# Designing a nanobody against a Fulvivirgaceae response regulator

The target is a response regulator, or possibly one domain of it, from an unclassified member of the Fulvivirgaceae.

Target sequence: MMKSILLIDDEDINLFILQNLLRLSKIDADIVFFNTSQKGINYLEDLIAKGAEFPDLILLDIEMPVMNGWDFLEVYKKFQKSYTYGSKVIIFTTSIVEQDMAKAKSYEEVEDFVNKPMTIELLKSIQQEHFVN

Starting nanobody, numbered sequentially along the chain: QVQLQESGGGSVQAGGSLKLSCAASGRTFSDDGMGWFRQAPGQDREFVATILSSGLTLYADSVKGRFTISRDNAKNTGYLQMNSLKPEDTAVYYCAAFEGGYSTSGRAVDYWGQGTQVTVSS

Predicted complex (target, then binder):
Amino acid sequence: MMKSILLIDDEDINLFILQNLLRLSKIDADIVFFNTSQKGINYLEDLIAKGAEFPDLILLDIEMPVMNGWDFLEVYKKFQKSYTYGSKVIIFTTSIVEQDMAKAKSYEEVEDFVNKPMTIELLKSIQQEHFVN
Amino acid sequence: QVQLQESGGGSVQAGGSLKLSCAASGRTFSDDGMGWFRQAPGQDREFVATILSSGLTLYADSVKGRFTISRDNAKNTGYLQMNSLKPEDTAVYYCAAFEGGYSTSGRAVDYWGQGTQVTVSS
Repeated sequence: MMKSILLIDDEDINLFILQNLLRLSKIDADIVFFNTSQKGINYLEDLIAKGAEFPDLILLDIEMPVMNGWDFLEVYKKFQKSYTYGSKVIIFTTSIVEQDMAKAKSYEEVEDFVNKPMTIELLKSIQQEHFVN
Repeated sequence: QVQLQESGGGSVQAGGSLKLSCAASGRTFSDDGMGWFRQAPGQDREFVATILSSGLTLYADSVKGRFTISRDNAKNTGYLQMNSLKPEDTAVYYCAAFEGGYSTSGRAVDYWGQGTQVTVSS
């Protein structure tokens, strides 16, 4: 069961949407949200330092200022060499550019590429496809 | 040194109202989120409400429609207006501030206040 979600997205409205959809779907998951990739990275570094588990799901937008989602993934790759895996990473974005979809596939760390907006159907699909034991 | 100081707590009968304030010092919070959590005896600290730097507000289902969060950036102060109070609202209320983060469990909170007691009697 999906119990923890890290959302990295520069638009706060996506936090609001996700929180409401979790409630409506009756998925009992906690959300940790950051509006910059750097704060998301800092959070993961802190978990490593404390020996704590990573979130079950990382929802990552690619279109963010300063440090975009691709920059996040380059840093995230380095964590995977030295830390026990626990997160499924899903790119969650408004991008419909075919080059972005192809680039997402080049990252072994990325489980899926999905388009905004989040829906009840998509959220339940993610839980069923990736988090059913 | 960043400090958050809650005020406005107290005792009230069911159906009554209270307004909590959270005065912040040591940094300007106009670009940060501010929020409220609460903890009843023997329970975990739970999310109540937040107002993000964008002005977006989020509420727990248990308080939606009864509580209103707001902020005054000029005074570096957040507020929680609590109406139609119920005995189950009895808790210590904690102000929280976060630098572009949020968490329903409080994990993304950068600064916590000391807490103020709210007691609602039937």

All structures and effects described here are computed predictions, and real binding may differ.

## Round 1: S103L

Ser103, in the binder's CDR3, rests against target Val32. The predicted effect of S103L is to lower affinity. The variant has no reliable docked position, so the reason is uncertain, but leucine may be too bulky where CDR3 runs along the target's strand. The starting design remains the template.

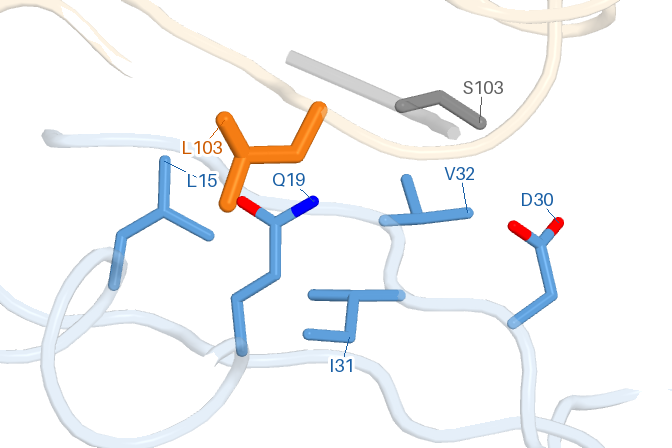
S103L overlaid on the template's pose near target Asp30, Ile31 and Val32, with the old side chain gray, the new one orange and target residues blue. These views use one predicted model apiece and draw its polar contacts as dashes; only those that persist from model to model count as bonds in the text.

## Round 2: S54Y

In CDR2, binder Ser54 hydrogen-bonds to target Asp12. The S54Y variant's predicted affinity sinks far below the template's, and no convincing complex emerges. Tyrosine also has a hydroxyl, but its ring probably holds that group too far out to replace serine's. The change is dropped.

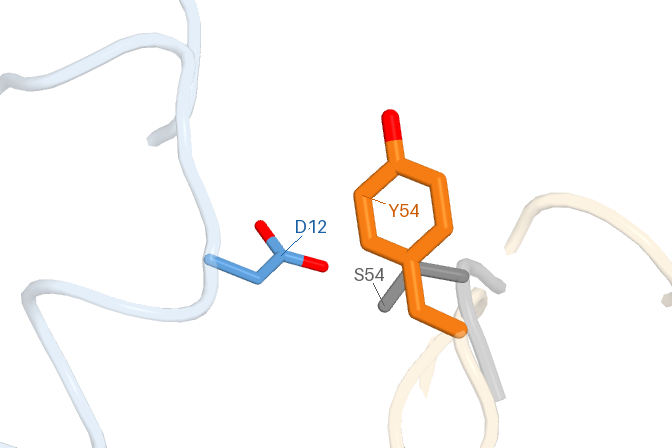
S54Y beside target Asp12.

## Round 3: S54Y/L56N/G100F

This round repeats S54Y and alters binder Leu56, which lies against target Asp12, Ile13 and Phe16, and Gly100, whose backbone bonds to that of target Asn35. The binder with S54Y/L56N/G100F should bind far less avidly than the template. Its placement is uncertain, and because S54Y alone is already damaging, the other changes cannot be judged. None is kept.

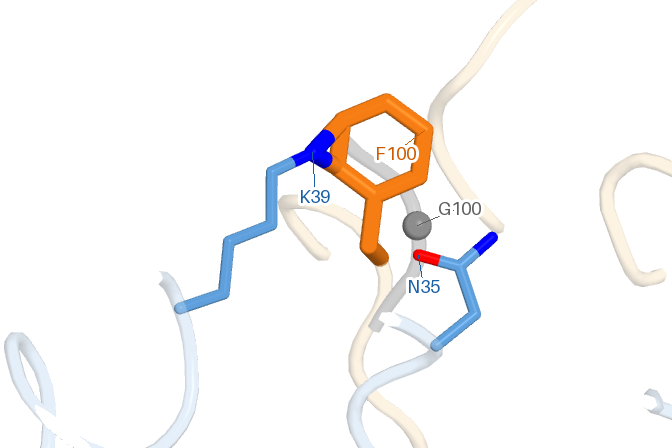
G100F near target Asn35 and Lys39.

## Round 4: L58T/G100I/S105A

Binder Leu58 covers target Leu15 and Phe16, Gly100 makes its backbone bond to target Asn35, and Ser105 grazes target Asp30. Introduced into the template, L58T/G100I/S105A produces a large loss in predicted binding, with no dependable docking. Threonine may cover less of the hydrophobic patch, and isoleucine may restrict a backbone that needs glycine's freedom, but these effects are not separated. The template stands.

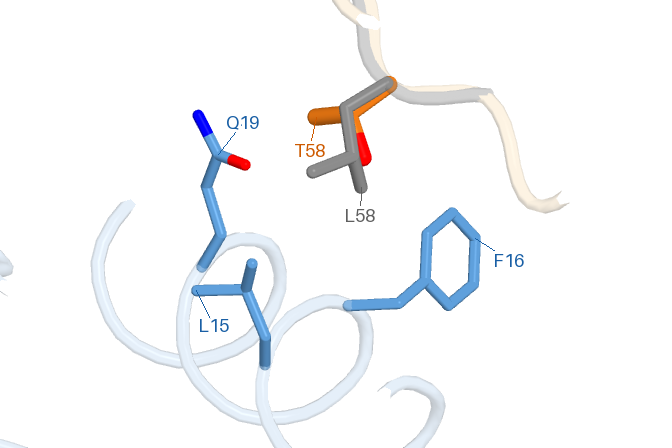
L58T overlaid on the template's pose near target Leu15, Phe16 and Gln19.

## Round 5: S53F

Ser53, in the binder's CDR2, has no consistent contact with the target. The modelled outcome of S53F for engagement is an improvement. Phe53 lies against target Asp12 and Phe33, and the backbones of Phe53 and Ser54 now hydrogen-bond to Asp12, although binder Tyr102 loses its bond to target Gln19. The ring probably fills spare space and settles the loop around the aspartate. This variant becomes the template.

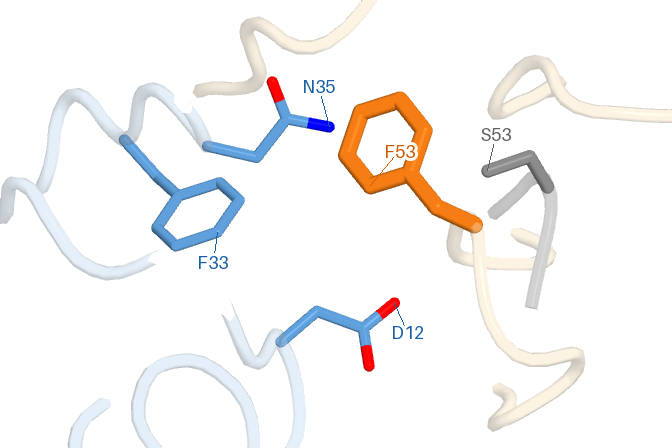
S53F with target Asp12, Phe33 and Asn35.

## Round 6: L52Y

The neighboring binder residue, Leu52, touches target Leu15. For L52Y, the prediction is a large loss in affinity. No credible binding arrangement is found, which suggests that this site lacks room for a rigid aromatic ring. Leucine stays.

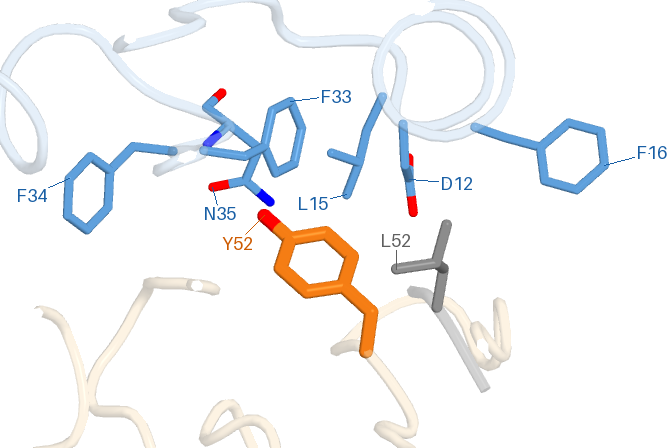
L52Y among target Asp12, Leu15, Phe16 and Phe33.

## Round 7: T28D/T104S/R107S

Binder Thr28, in CDR1, makes no lasting target contact. In CDR3, Thr104 hydrogen-bonds to target Asp30, while Arg107 forms a salt bridge with Asp30 and leans on target Val32. Together, T28D/T104S/R107S raises predicted affinity.

Ser104 keeps the Asp30 bond and adds bonds to the backbone of target Ile31, and binder Tyr102 regains target Gln19. Asp28 stays out of the interface, and Ser107 only brushes target Val32 and Tyr43. The salt bridge is gone, as are binder Ser105's bond to Asp30 and Phe53's contact with target Phe33. Smaller side chains may let CDR3 fit the strand more closely, though no single change can take the credit. All three enter the template.

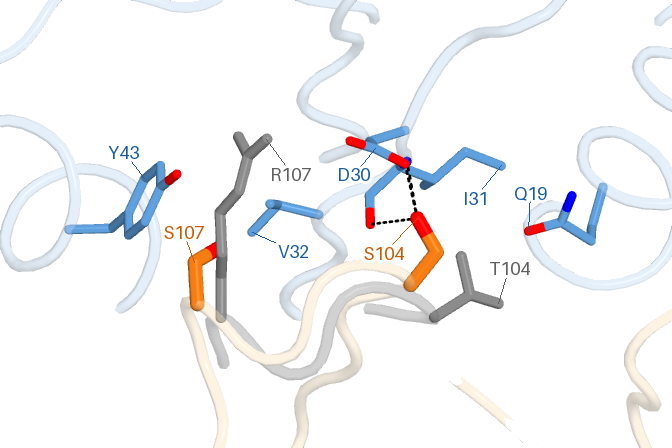
T104S/R107S near target Asp30, Ile31, Val32 and Tyr43.

## Round 8: L52R

Binder Leu52 now sits against both Asp12 and Leu15 of the target. The L52R variant's computed affinity falls far below the template's, and its docking is unresolved. Arginine could in principle pair with Asp12, but like tyrosine it is larger than leucine and probably fits poorly. The change is discarded.

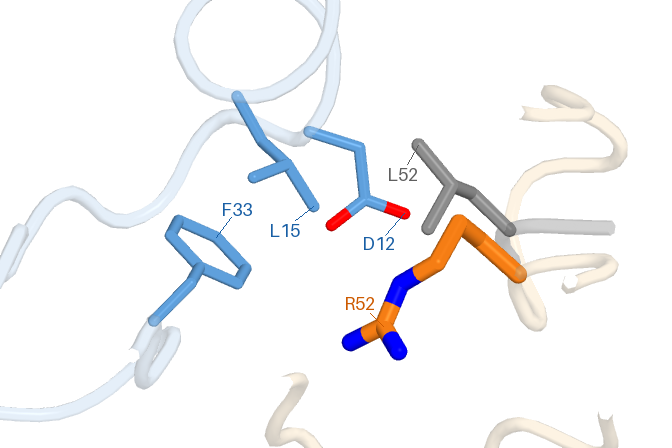
L52R near target Asp12, Leu15 and Phe33.

## Round 9: V109A

Val109, in the binder's CDR3, does not regularly meet the target. The binder with V109A should bind about as avidly as the template. Ala109 makes no steady contact either, which may explain the tolerance, and renewed contact between binder Phe53 and target Phe33 brings no clear benefit. The template keeps valine.

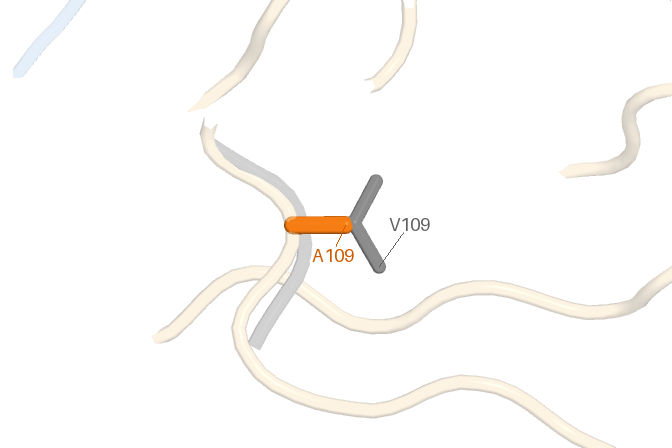
V109A, with no target residue close enough to draw.

## Round 10: L52F

This change puts a purely hydrophobic ring in place of binder Leu52, beside target Asp12 and Leu15. In the template, L52F produces a large loss in modelled binding. Phe52 still touches both residues, and binder Leu56 gains contact with Asp12. However, Phe53 loses its hold on Asp12, and Ser54 loses its backbone bond there. Since tyrosine, arginine and phenylalanine all fare badly, excess size is the likeliest common cause. Leu52 is retained.

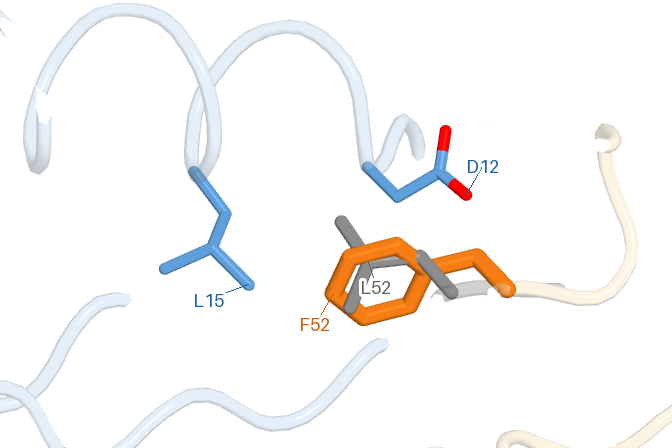
L52F beside target Asp12 and Leu15.

## Round 11: S105T

Binder Ser105 makes only glancing contact with target Asp30. The predicted outcome of S105T for engagement is essentially no change. Threonine meets Asp30 more fully, but an extra methyl group probably gains little against a charged residue. The template is unaltered.

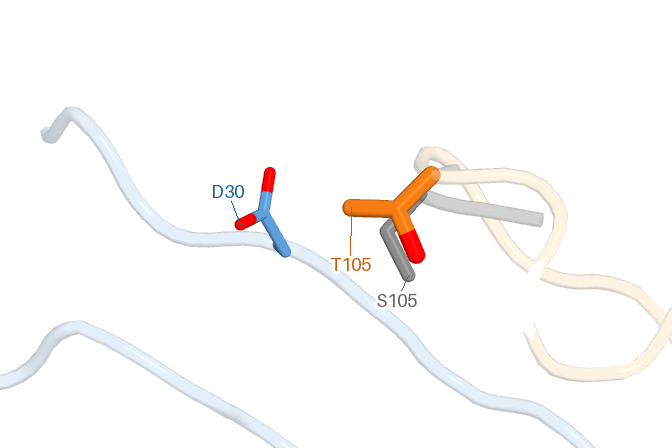
S105T beside target Asp30.

## Round 12: T57P

Thr57, in the binder's CDR2, skims target Phe16. For T57P, the prediction is no real difference in affinity. Pro57 touches Phe16 just as lightly, and the backbone apparently tolerates proline's constraint. The change is not carried forward.

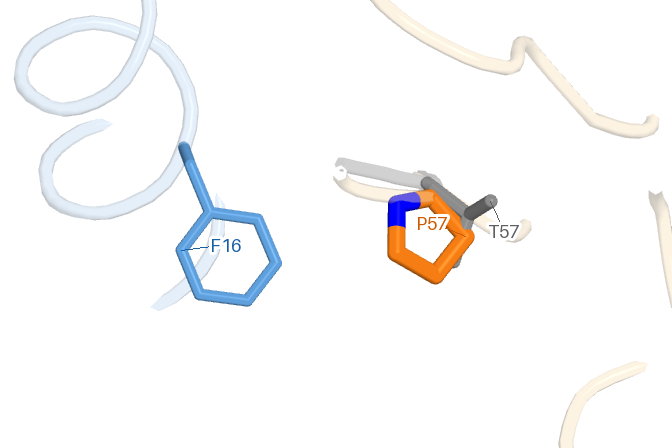
T57P near target Phe16.

## Round 13: L56R/L58Q/G101N

Binder Leu56 contacts target Ile13 and Phe16, Leu58 contacts target Leu15, Phe16 and Gln19, and Gly101 lightly touches target Phe33 and Phe34. The combination L56R/L58Q/G101N sharply lowers predicted affinity and leaves no trustworthy model of the complex. Polar side chains probably suit the helix's hydrophobic face poorly, although replacing the glycine may also contribute. The template stands.

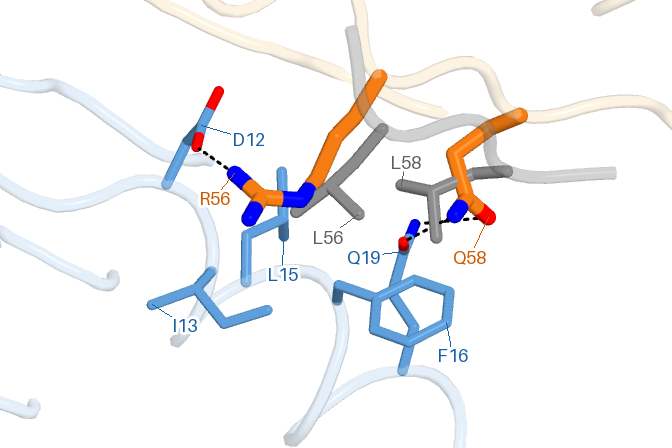
L56R/L58Q near target Ile13, Leu15, Phe16 and Gln19.

## Round 14: F98Y

Phe98, near the start of the binder's CDR3, has no persistent target contact. The F98Y variant's predicted affinity rises above the template's. Tyr98 also stays clear of the target, so the contacts do not explain the gain. This variant becomes the template.

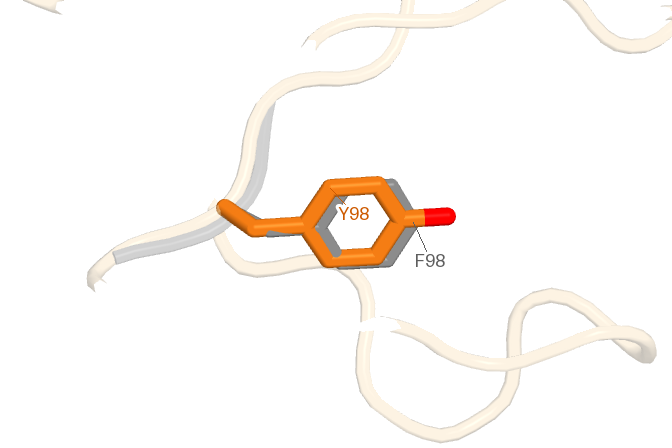
F98Y, with no target residue close enough to draw.

## Round 15: L56A/Y102F/S103T

Binder Leu56 covers target Ile13 and Phe16, and Ser103 grazes target Ile31 and Val32. Binder Tyr102 lies against target Leu15 and Phe33, bonding to Gln19 and to the Phe33 backbone. The binder with L56A/Y102F/S103T should bind far less avidly than the template.

Ala56 gives up Ile13 and Phe16 and only brushes target Asp12. Phe102 keeps the ring and backbone contacts but cannot bond to Gln19, while Thr103 touches as lightly as serine. Binder Phe53 shifts from Asp12 to target Asn35, and Ser54 loses its backbone bond to Asp12. Any of these losses could matter, and none of the changes is kept.

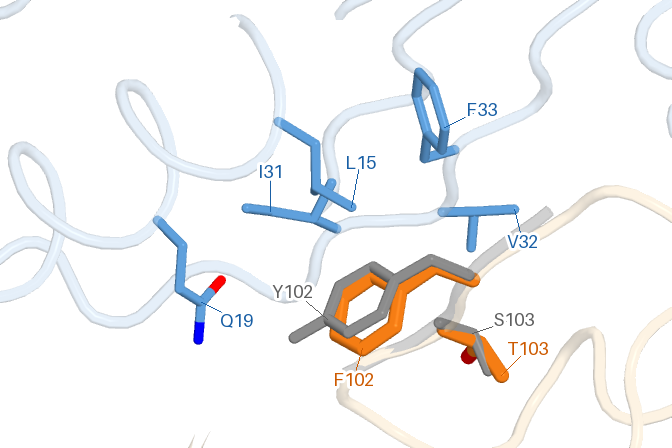
Y102F/S103T near target Leu15, Gln19, Val32 and Phe33.

## Round 16: Y102F/S103D/S107T

Binder Tyr102, the partner of target Leu15, Gln19 and Phe33, now changes along with Ser103 and Ser107, which skim target Ile31 and Val32, and Val32 and Tyr43, respectively. Introduced into the template, Y102F/S103D/S107T produces a large loss in predicted binding.

The Gln19 bond disappears again. Asp103 and Thr107 keep the same light contacts, while binder Leu58 gains target Leu15 and Ala108 gains target Tyr43. The missing hydroxyl is a suspect, but Y102F is never tested alone, and both variants carrying it also replace Ser103. The template is unchanged.

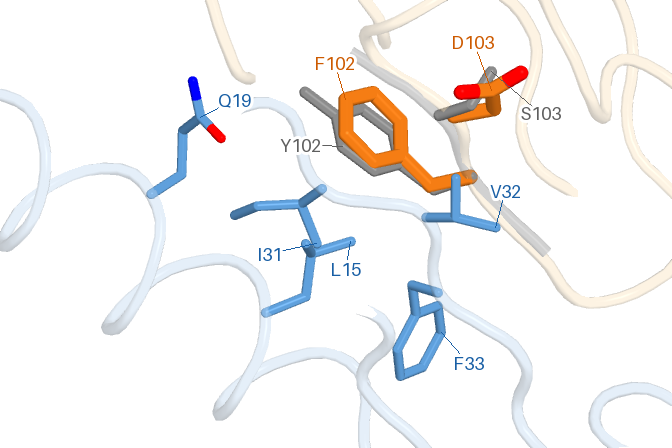
Y102F/S103D near target Leu15, Gln19, Val32 and Phe33.

## What this target wants from a binder

The best design is the template from round 14. It carries T28D/S53F/F98Y/T104S/R107S, has a confidently modelled interface, and is predicted to bind far better than the starting nanobody.

Final sequence: QVQLQESGGGSVQAGGSLKLSCAASGRDFSDDGMGWFRQAPGQDREFVATILFSGLTLYADSVKGRFTISRDNAKNTGYLQMNSLKPEDTAVYYCAAYEGGYSSSGSAVDYWGQGTQVTVSS

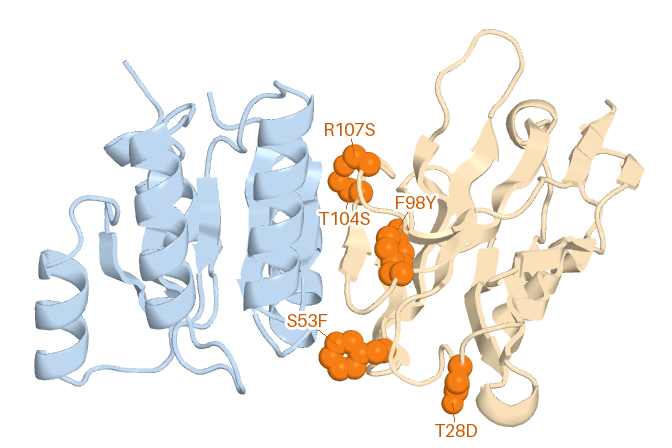
The final complex, with the target pale blue, the binder pale orange and side chains that differ from the start as orange spheres.

At the target's helix, the predictions favor a CDR2 that encloses Asp12, with leucine at binder position 52, phenylalanine at 53 and a small hydrogen-bond donor, serine, at 54. Binder Leu56 and Leu58 supply hydrophobic cover around target Phe16, and framework Asp61 pairs with target Arg23, though that pairing is never tested.

Along the target's strand, the predictions favor a CDR3 that bonds backbone to backbone: binder Gly100 with Asn35, Tyr102 with Phe33 and Ser104 with Ile31. The tyrosine also reaches target Leu15 and Gln19. Small serines at 103, 104 and 107 appear to suit this close approach, and tyrosine at 98 helps without touching the target. The changes tried at 57, 105 and 109 make little difference.

The predictions argue most directly against larger residues at 52 and bulky ones at 54 or 103. Less certainly, because the changes come in groups, they disfavor small or polar residues at 56 and 58, replacing Gly100 or Gly101, and removing the hydroxyl of Tyr102.